Student: The target is a PRD domain-containing protein from Eubacteriales: MELKEELYTRLQILEDGGLISDRVTACCKQVIELILEEKPDVDGERFGMFVTHLAMAMQRVRTGQQENPIDSQVLETVKMDVAYPRAEAFSRKMFPVCGVEFPQTEQDFLKVHLCNLFT

The starting binder is a nanobody, numbered sequentially along its chain: QLQLVESGGGLVQPGGSLRLSCEASGFTLIDFSVGWYRQAPGKQRELVAFIFDYGRTLYADSVKGRFTISRDNAKNTVYLQMNSLRPEDTAIYYCAAREDGEPPSQEYWGKGTPVTVSS

A model of the two together, with the target as the first chain:
């Protein structure tokens, strides 16, 4: 089974369970394509975790909810990671296709997870 | 009651070791990111070590190579193994847990366990 199909199935489960809207599913599928173009050898387990985090972040923003800010000292430490510049650059391609305006707290959260994905 | 309880602090000579434990009661830590922080008299609280819910660990530069954070989900506990202790490690050590992905995010802090490194 291809990794993309597994992730699409995961998104469908979240949508069928009422955890995310069909709009969030559609946007996440676009991001999955962007990630596969960026890192074709991406680790499947990390990718699955990232997609889930992304979907939930989009849903929070769409419903007017916010995640607590990531600890500033943790964020400072992650920003020194060799993978952070790549994660930051990719986020600039990713955010426009997400269909929501992420507040900084959600952007920081997602960039931390992109670092894990690109490691 | 939902709480984190630190234990394992105490008085130790320089070069010695201590193992701190942070046990959750009333909730499970499996979906939480957990950090160890310390605060010496007259100083700001600082991050020592952090473990994400997906298992990645981070360390402050001052403790790299000497301290190890780990989790045991079966015991609902996160540990901080502190080796090669120095007088400047003297502080009250706190654990904090934050649940990612569920709004509103739940954050719990322990009351701290004192560590003194002295002859």
């Amino acid at each position: 089974m291809e990794l993309k199909e597994e992730l699409y199935t995961r998104l469908q489960i979240l949508e069928d369970g009422g955890l995310i809207s069909d709009r969030v599913t559609a946007c996440c599928k676009q991001v999955i394509e962007l990630i596969l173009e960026e890192k074709p050898d991406v680790d499947g387990e990390r990718f699955g975790m990232f997609v889930t985090h992304l979907a939930m972040a989009m849903q929070r923003v769409r419903t007017g909810q916010q995640e607590n800010p990531i600890d500033s000292q943790v964020l400072e430490t992650v920003k020194m990671d060799v993978a952070y510049p790549r994660a930051e650059a990719f986020s600039r391609k990713m955010f426009p296709v997400c269909g929501v305006e992420f507040p900084q707290t959600e952007q920081d959260f997602l960039k931390v997870h992109l670092c894990n994905l690109f490691t | 009651q939902l709480q984190l309880v630190e234990s394992g602090g105490g008085l130790v000579q320089p070069g010695g070791s201590l193992r701190l434990s942070c046990e959750a009661s009333g909730f499970t830590l499996i979906d939480f990111s957990v950090g160890w922080y310390r605060q010496a008299p007259g100083k700001q609280r600082e991050l020592v070590a952090f473990i994400f819910d997906y298992g990645r660990t981070l360390y402050a530069d001052s403790v790299k190579g000497r301290f190890t954070i780990s989790r045991d989900n079966a015991k609902n506990t996160v540990y901080l193994q502190m080796n090669s202790l120095r007088p400047e490690d003297t502080a009250i050590y706190y654990c904090a847990a934050r649940e990612d992905g569920e709004p509103p995010s739940q954050e719990y802090w322990g009351k701290g366990t004192p560590v003194t490194v002295s002859s």

Tutor: Every structure and outcome here is inferred from computed predictions rather than measured.

Student: Does the binder substitution p.Tyr54Phe push predicted affinity up or down?

Tutor: Up, by a lot, so this becomes the template for further substitutions. In CDR2, Tyr54 rests against target Met49, His113 and Asn116; phenylalanine keeps those and adds Val112. Only a hydroxyl is removed, suggesting that this partly nonpolar patch prefers a plain ring.

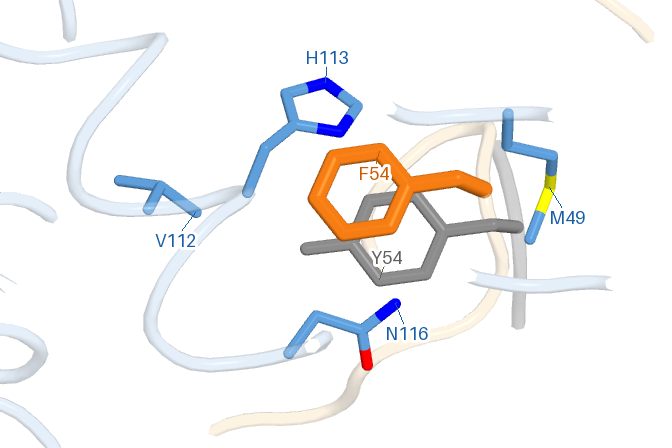
The p.Tyr54Phe site, with the old side chain gray, the new one orange, and target Met49, Val112, His113 and Asn116 blue. These views use one predicted model apiece and draw its polar contacts as dashes; the discussion ignores those that don't recur across predictions.

Student: Do p.Phe50Trp and p.Glu102His compromise binding relative to the template?

Tutor: No, they roughly match it in the prediction, and the template stays. The larger ring at CDR2 position 50 still meets only target Val74. In CDR3, His102 grazes target Arg60 and Glu67, remaining as peripheral as the glutamate.

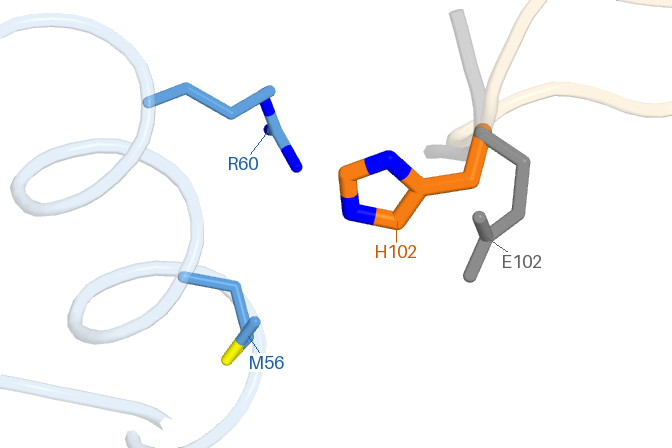
The p.Glu102His site, with target Met56 and Arg60.

Student: Gain, loss or no change from p.Phe54Tyr with p.Leu58Trp?

Tutor: A large predicted loss. No reliable pose emerges, so there are no new contacts to interpret. Restoring the hydroxyl probably contributes, and tryptophan may crowd target Thr77 and Val78, where leucine sits.

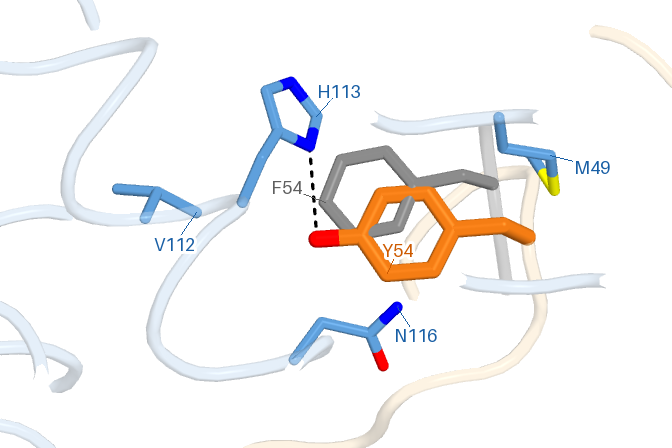
The p.Phe54Tyr site, with target Met49, Val112, His113 and Asn116.

Student: Is p.Leu58Ile with p.Asp100Arg favourable or unfavourable for binding?

Tutor: Favourable, as modelled, and both enter the template. In CDR2, Ile58 keeps target Thr77 and Val78 and adds Val74. In CDR3, Asp100 lies near the similarly negative target Glu67, whereas arginine packs against it. Better packing, relief of repulsion or both could be responsible.

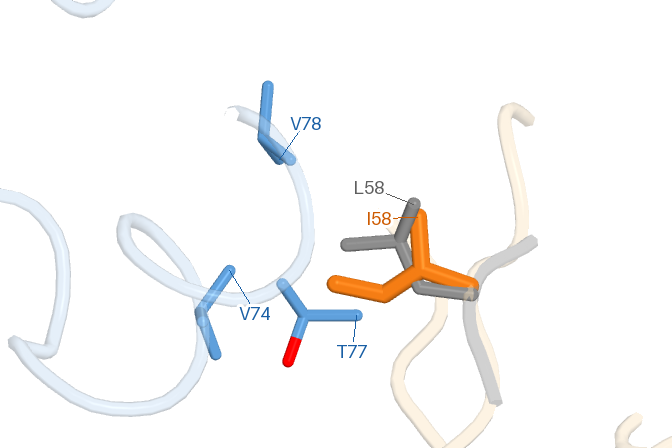
The p.Leu58Ile site, with target Val74, Thr77 and Val78.

Student: Would p.Ile58Lys with p.Arg100Asn move affinity up or down?

Tutor: Far down, by prediction. Lys58 forms a salt bridge with target Asp81 but loses Val74, while Asn100 trades target Glu67 for Phe109. The new charge pair apparently cannot repay what the two substitutions give up.

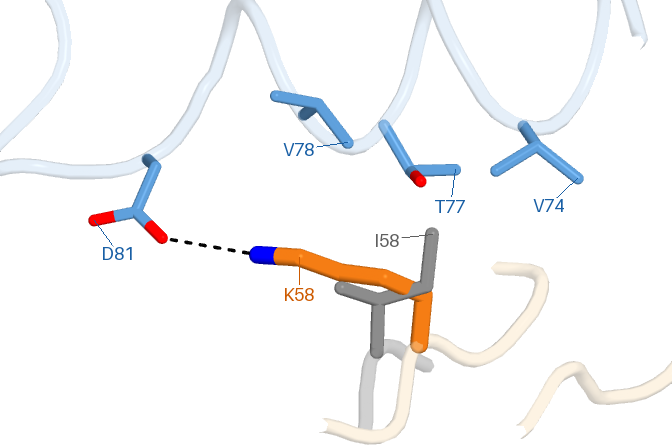
The p.Ile58Lys site, with target Val74, Thr77, Val78 and Asp81.

Student: Do p.Phe52Tyr and p.Pro104Leu compromise binding?

Tutor: Yes, the predicted cost is large. Phe52, in CDR2, nestles among target Val74, Val78 and Val112; tyrosine instead hydrogen-bonds to Asp81, and the pose shifts. Binder Leu47 loses target Gln73 and Val74, while Leu104 settles against target Glu67. A hydroxyl probably suits those valines poorly, though this step doesn't isolate it.

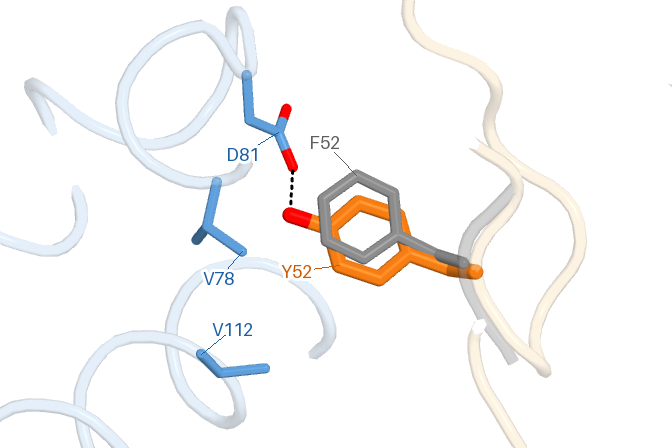
The p.Phe52Tyr site, with the old binder overlaid on the new pose beside target Val78, Asp81 and Val112.

Student: Gain, loss or no change from p.Arg56Tyr with p.Glu102Val?

Tutor: A predicted gain, and the template takes both. In CDR2, Arg56 forms a salt bridge with target Asp81 and hydrogen bonds with Asn116 and Thr119. Tyrosine hydrogen-bonds to Asp81, stays against Cys115 and Asn116, and adds Val78 and Val112. Val102 gives up glutamate's hydrogen bond to target Gln65. Covering more nonpolar surface may explain the gain, but the credit belongs to the pair.

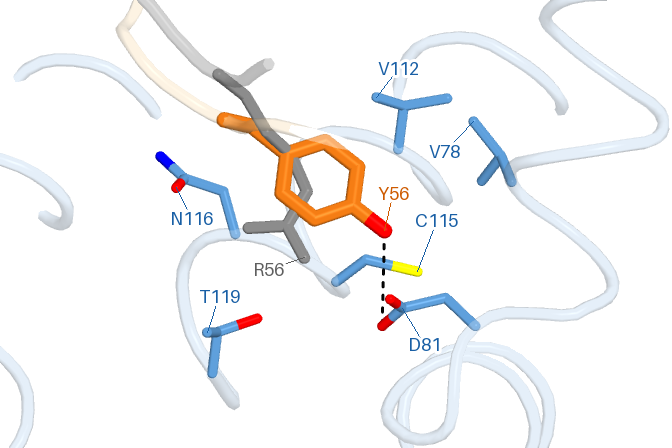
The p.Arg56Tyr site, with target Val78, Asp81, Val112, Cys115, Asn116 and Thr119.

Student: Tell me whether p.Ile58Thr is favourable or unfavourable.

Tutor: Neither; it looks neutral in the prediction, so Ile58 stays. Threonine loses target Val74 but keeps Thr77 and Val78, hydrogen-bonding to Thr77. That bond may offset the lost packing, and threonine shares isoleucine's branching near the backbone.

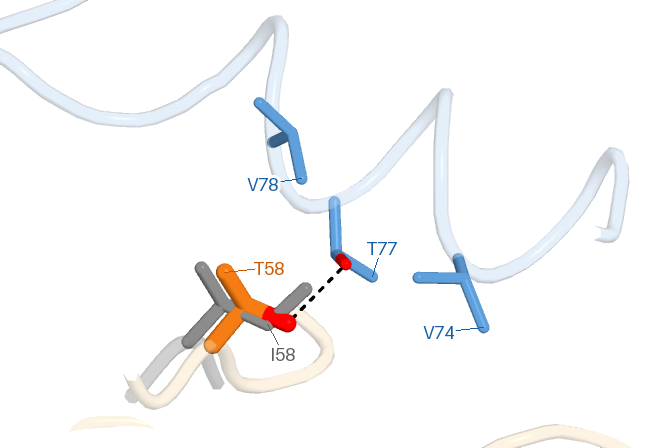
The p.Ile58Thr site, with target Val74, Thr77 and Val78.

Student: Which way do p.Phe50Pro and p.Phe54Leu push affinity?

Tutor: Sharply down, as computed. Pro50 still touches target Val74. Leu54 keeps target Met49 and His113 and adds His53, but loses Val112 and Asn116. Leucine may cover this patch less well than a ring, and proline may strain the binder's backbone.

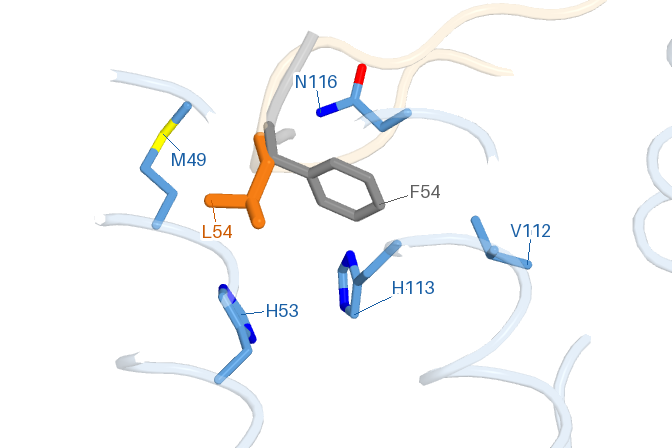
The p.Phe54Leu site, with target Met49, His53, Val112, His113 and Asn116.

Student: Is binding compromised by p.Val102Asn with p.Pro103Tyr?

Tutor: No, predicted binding matches the template, which stands. Both old CDR3 residues merely brush target Asn68. Asn102 hydrogen-bonds to target Gln65, and Tyr103 makes a backbone hydrogen bond with target Asn68. Such bonds may earn little because water can satisfy the same groups.

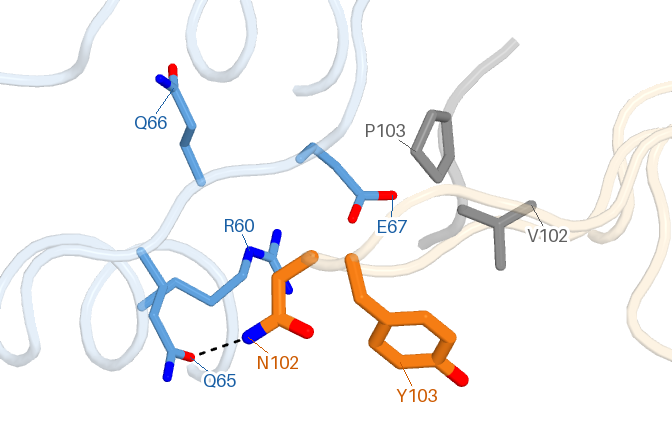
The p.Val102Asn and p.Pro103Tyr sites, with the old binder overlaid on the new pose beside target Arg60, Gln65, Gln66 and Glu67.

Student: Gain, loss or no change from p.Phe54Arg with p.Tyr56Ile?

Tutor: A heavy predicted loss. Arg54 abandons the ring's packing and only skims target Met49. Ile56 touches target Val112, His113 and Asn116 but loses Val78, Cys115 and the Asp81 bond. Removing both rings probably leaves this surface poorly covered.

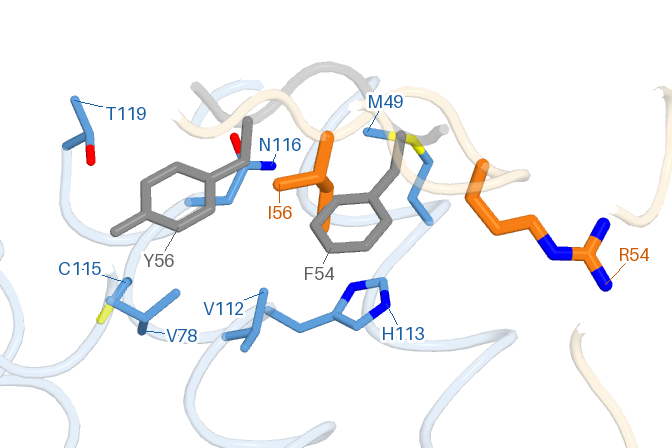
The p.Phe54Arg and p.Tyr56Ile sites, with target Met49, Val78, Val112, His113, Cys115 and Asn116.

Student: Is p.Tyr56Phe favourable or unfavourable?

Tutor: Neither, by prediction, so Tyr56 remains. Phenylalanine holds target Val112, Cys115 and Asn116 without the Val78 contact or the Asp81 bond. This suggests that the ring matters more than its hydroxyl.

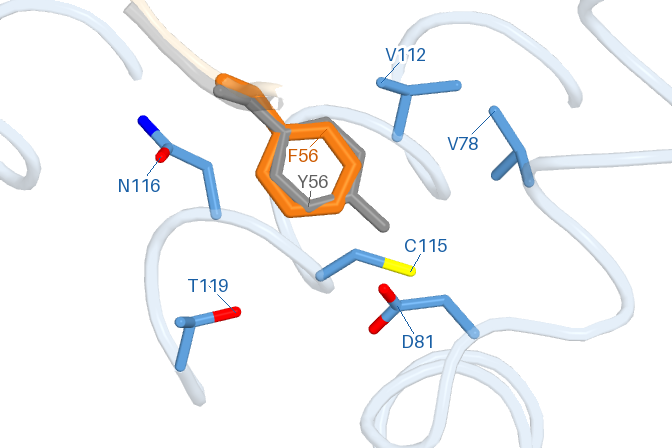
The p.Tyr56Phe site, with target Val78, Asp81, Val112, Cys115 and Asn116.

Student: Do p.Phe54Ile and p.Ile58Phe send affinity up or down?

Tutor: Far down, in the model. Ile54 retains only target His113. Phe58 leaves target Val74 and Thr77 for Asp81, Val112 and Cys115, while binder Tyr56 loses target Val78, Asp81 and Cys115. The new ring seems to compete with Tyr56 for space.

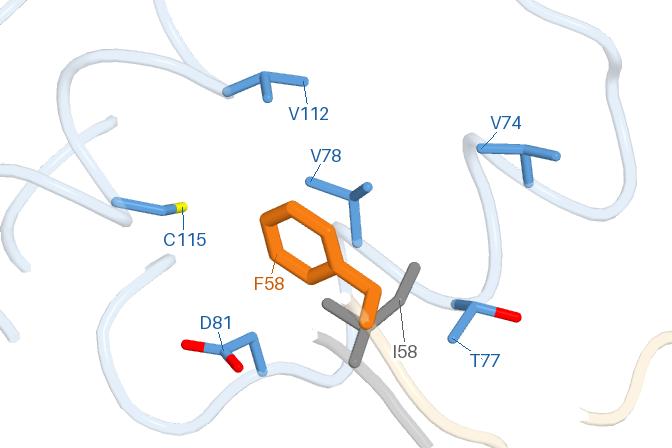
The p.Ile58Phe site, with target Val74, Thr77, Val78, Asp81, Val112 and Cys115.

Student: Does p.Phe54Thr with p.Gly101Arg compromise binding?

Tutor: Yes, it is predicted to. Of the ring's partners, Thr54 keeps just target Met49. In CDR3, Arg101 loses glycine's backbone hydrogen bond with target Asn68 and hardly reaches Glu67. Either loss could matter.

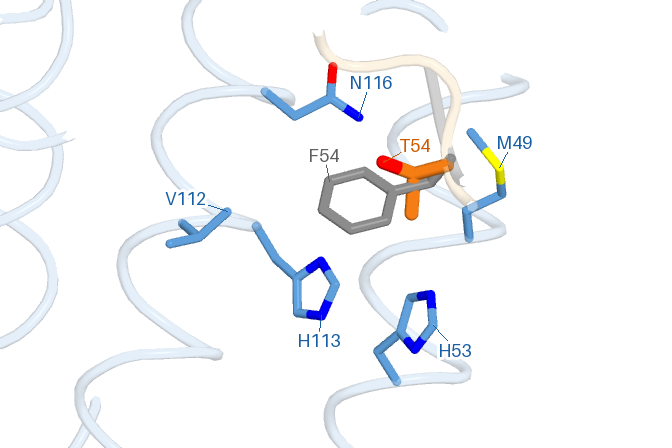
The p.Phe54Thr site, with target Met49, His53, Val112, His113 and Asn116.

Student: Gain, loss or no change from p.Tyr56Leu with p.Gly101Ser?

Tutor: A large computed loss. Leu56 holds only target Asn116, and Ser101 also forfeits the backbone bond with target Asn68. That fits a preference for a ring at 56, though losing glycine's flexibility may contribute.

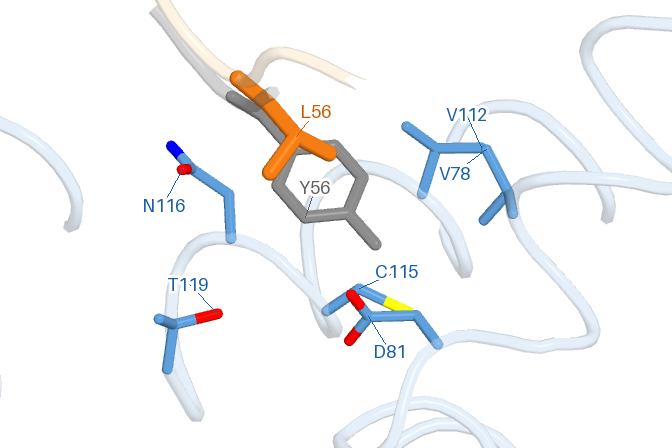
The p.Tyr56Leu site, with target Val78, Asp81, Val112, Cys115 and Asn116.

Student: Are p.Arg98Lys and p.Val102Thr favourable or unfavourable together?

Tutor: Neither; the prediction is about level, and the template is unchanged. Lys98 exchanges arginine's hydrogen bond to the target Pro69 backbone for a salt bridge with Asp71, while Thr102 makes only glancing contacts. These target loops appear to accept alternative polar arrangements.

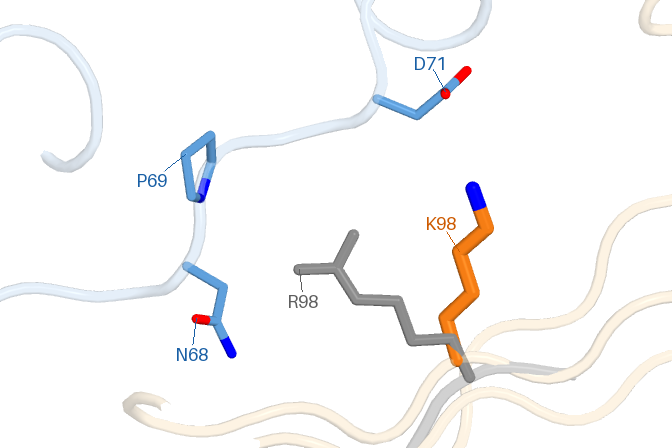
The p.Arg98Lys site, with target Asn68, Pro69 and Asp71.

Student: Up or down for affinity with p.Tyr56Asp and p.Ile58Val?

Tutor: Steeply down, as predicted, and the pose is different. Asp56 pairs with target Arg10, and Val58 meets target Leu14, Leu19 and Met56. In the template's pose, aspartate would put a negative charge near target Asp81 and nonpolar side chains, which may explain the move.

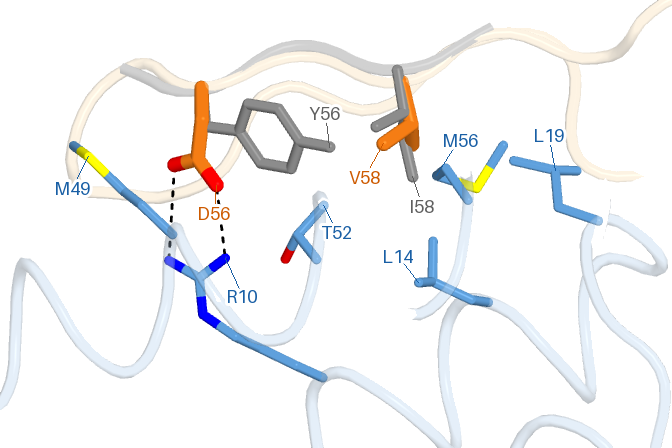
The p.Tyr56Asp and p.Ile58Val sites, with the old binder overlaid on the new pose beside target Arg10, Leu14, Leu19 and Met56.

Student: Which design comes out best overall?

Tutor: The template carrying p.Tyr54Phe, p.Arg56Tyr, p.Leu58Ile, p.Asp100Arg and p.Glu102Val. It has a confidently modelled interface and is predicted to bind far better than the start: QLQLVESGGGLVQPGGSLRLSCEASGFTLIDFSVGWYRQAPGKQRELVAFIFDFGYTIYADSVKGRFTISRDNAKNTVYLQMNSLRPEDTAIYYCAARERGVPPSQEYWGKGTPVTVSS

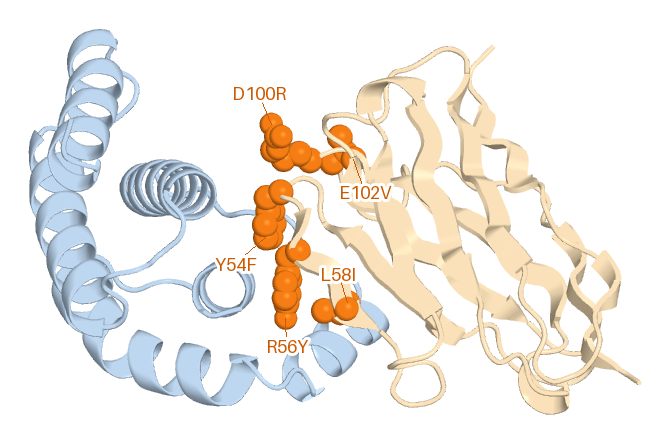
The final complex, with the target pale blue, the binder pale orange and side chains that differ from the start as orange spheres.

Student: What does this target want from a binder?

Tutor: The predictions favour a largely nonpolar, aromatic CDR2 against the target's helices. Binder Phe50 and Phe52 cover target Val74, with Phe52 also reaching Val78 and Val112. Position 54 does best with phenylalanine against target Met49, Val112, His113 and Asn116, the only gain traced to a single substitution. Position 56 takes tyrosine or phenylalanine, and 58 a compact branched residue, isoleucine or threonine.

Around that core, framework Leu47 holds target Gln73, while binder Arg98 and Gly101 hydrogen-bond to target Pro69 and Asn68. Binder positions 102 and 103 seem tolerant, and extra polar contacts there bring no evident benefit.

The predictions disfavour tyrosine at 54. Less certainly, since the substitutions come in pairs, they also argue against tyrosine at 52, losing the ring at 54 or 56, bulky or charged residues at 58, and a negative charge at 100 beside target Glu67.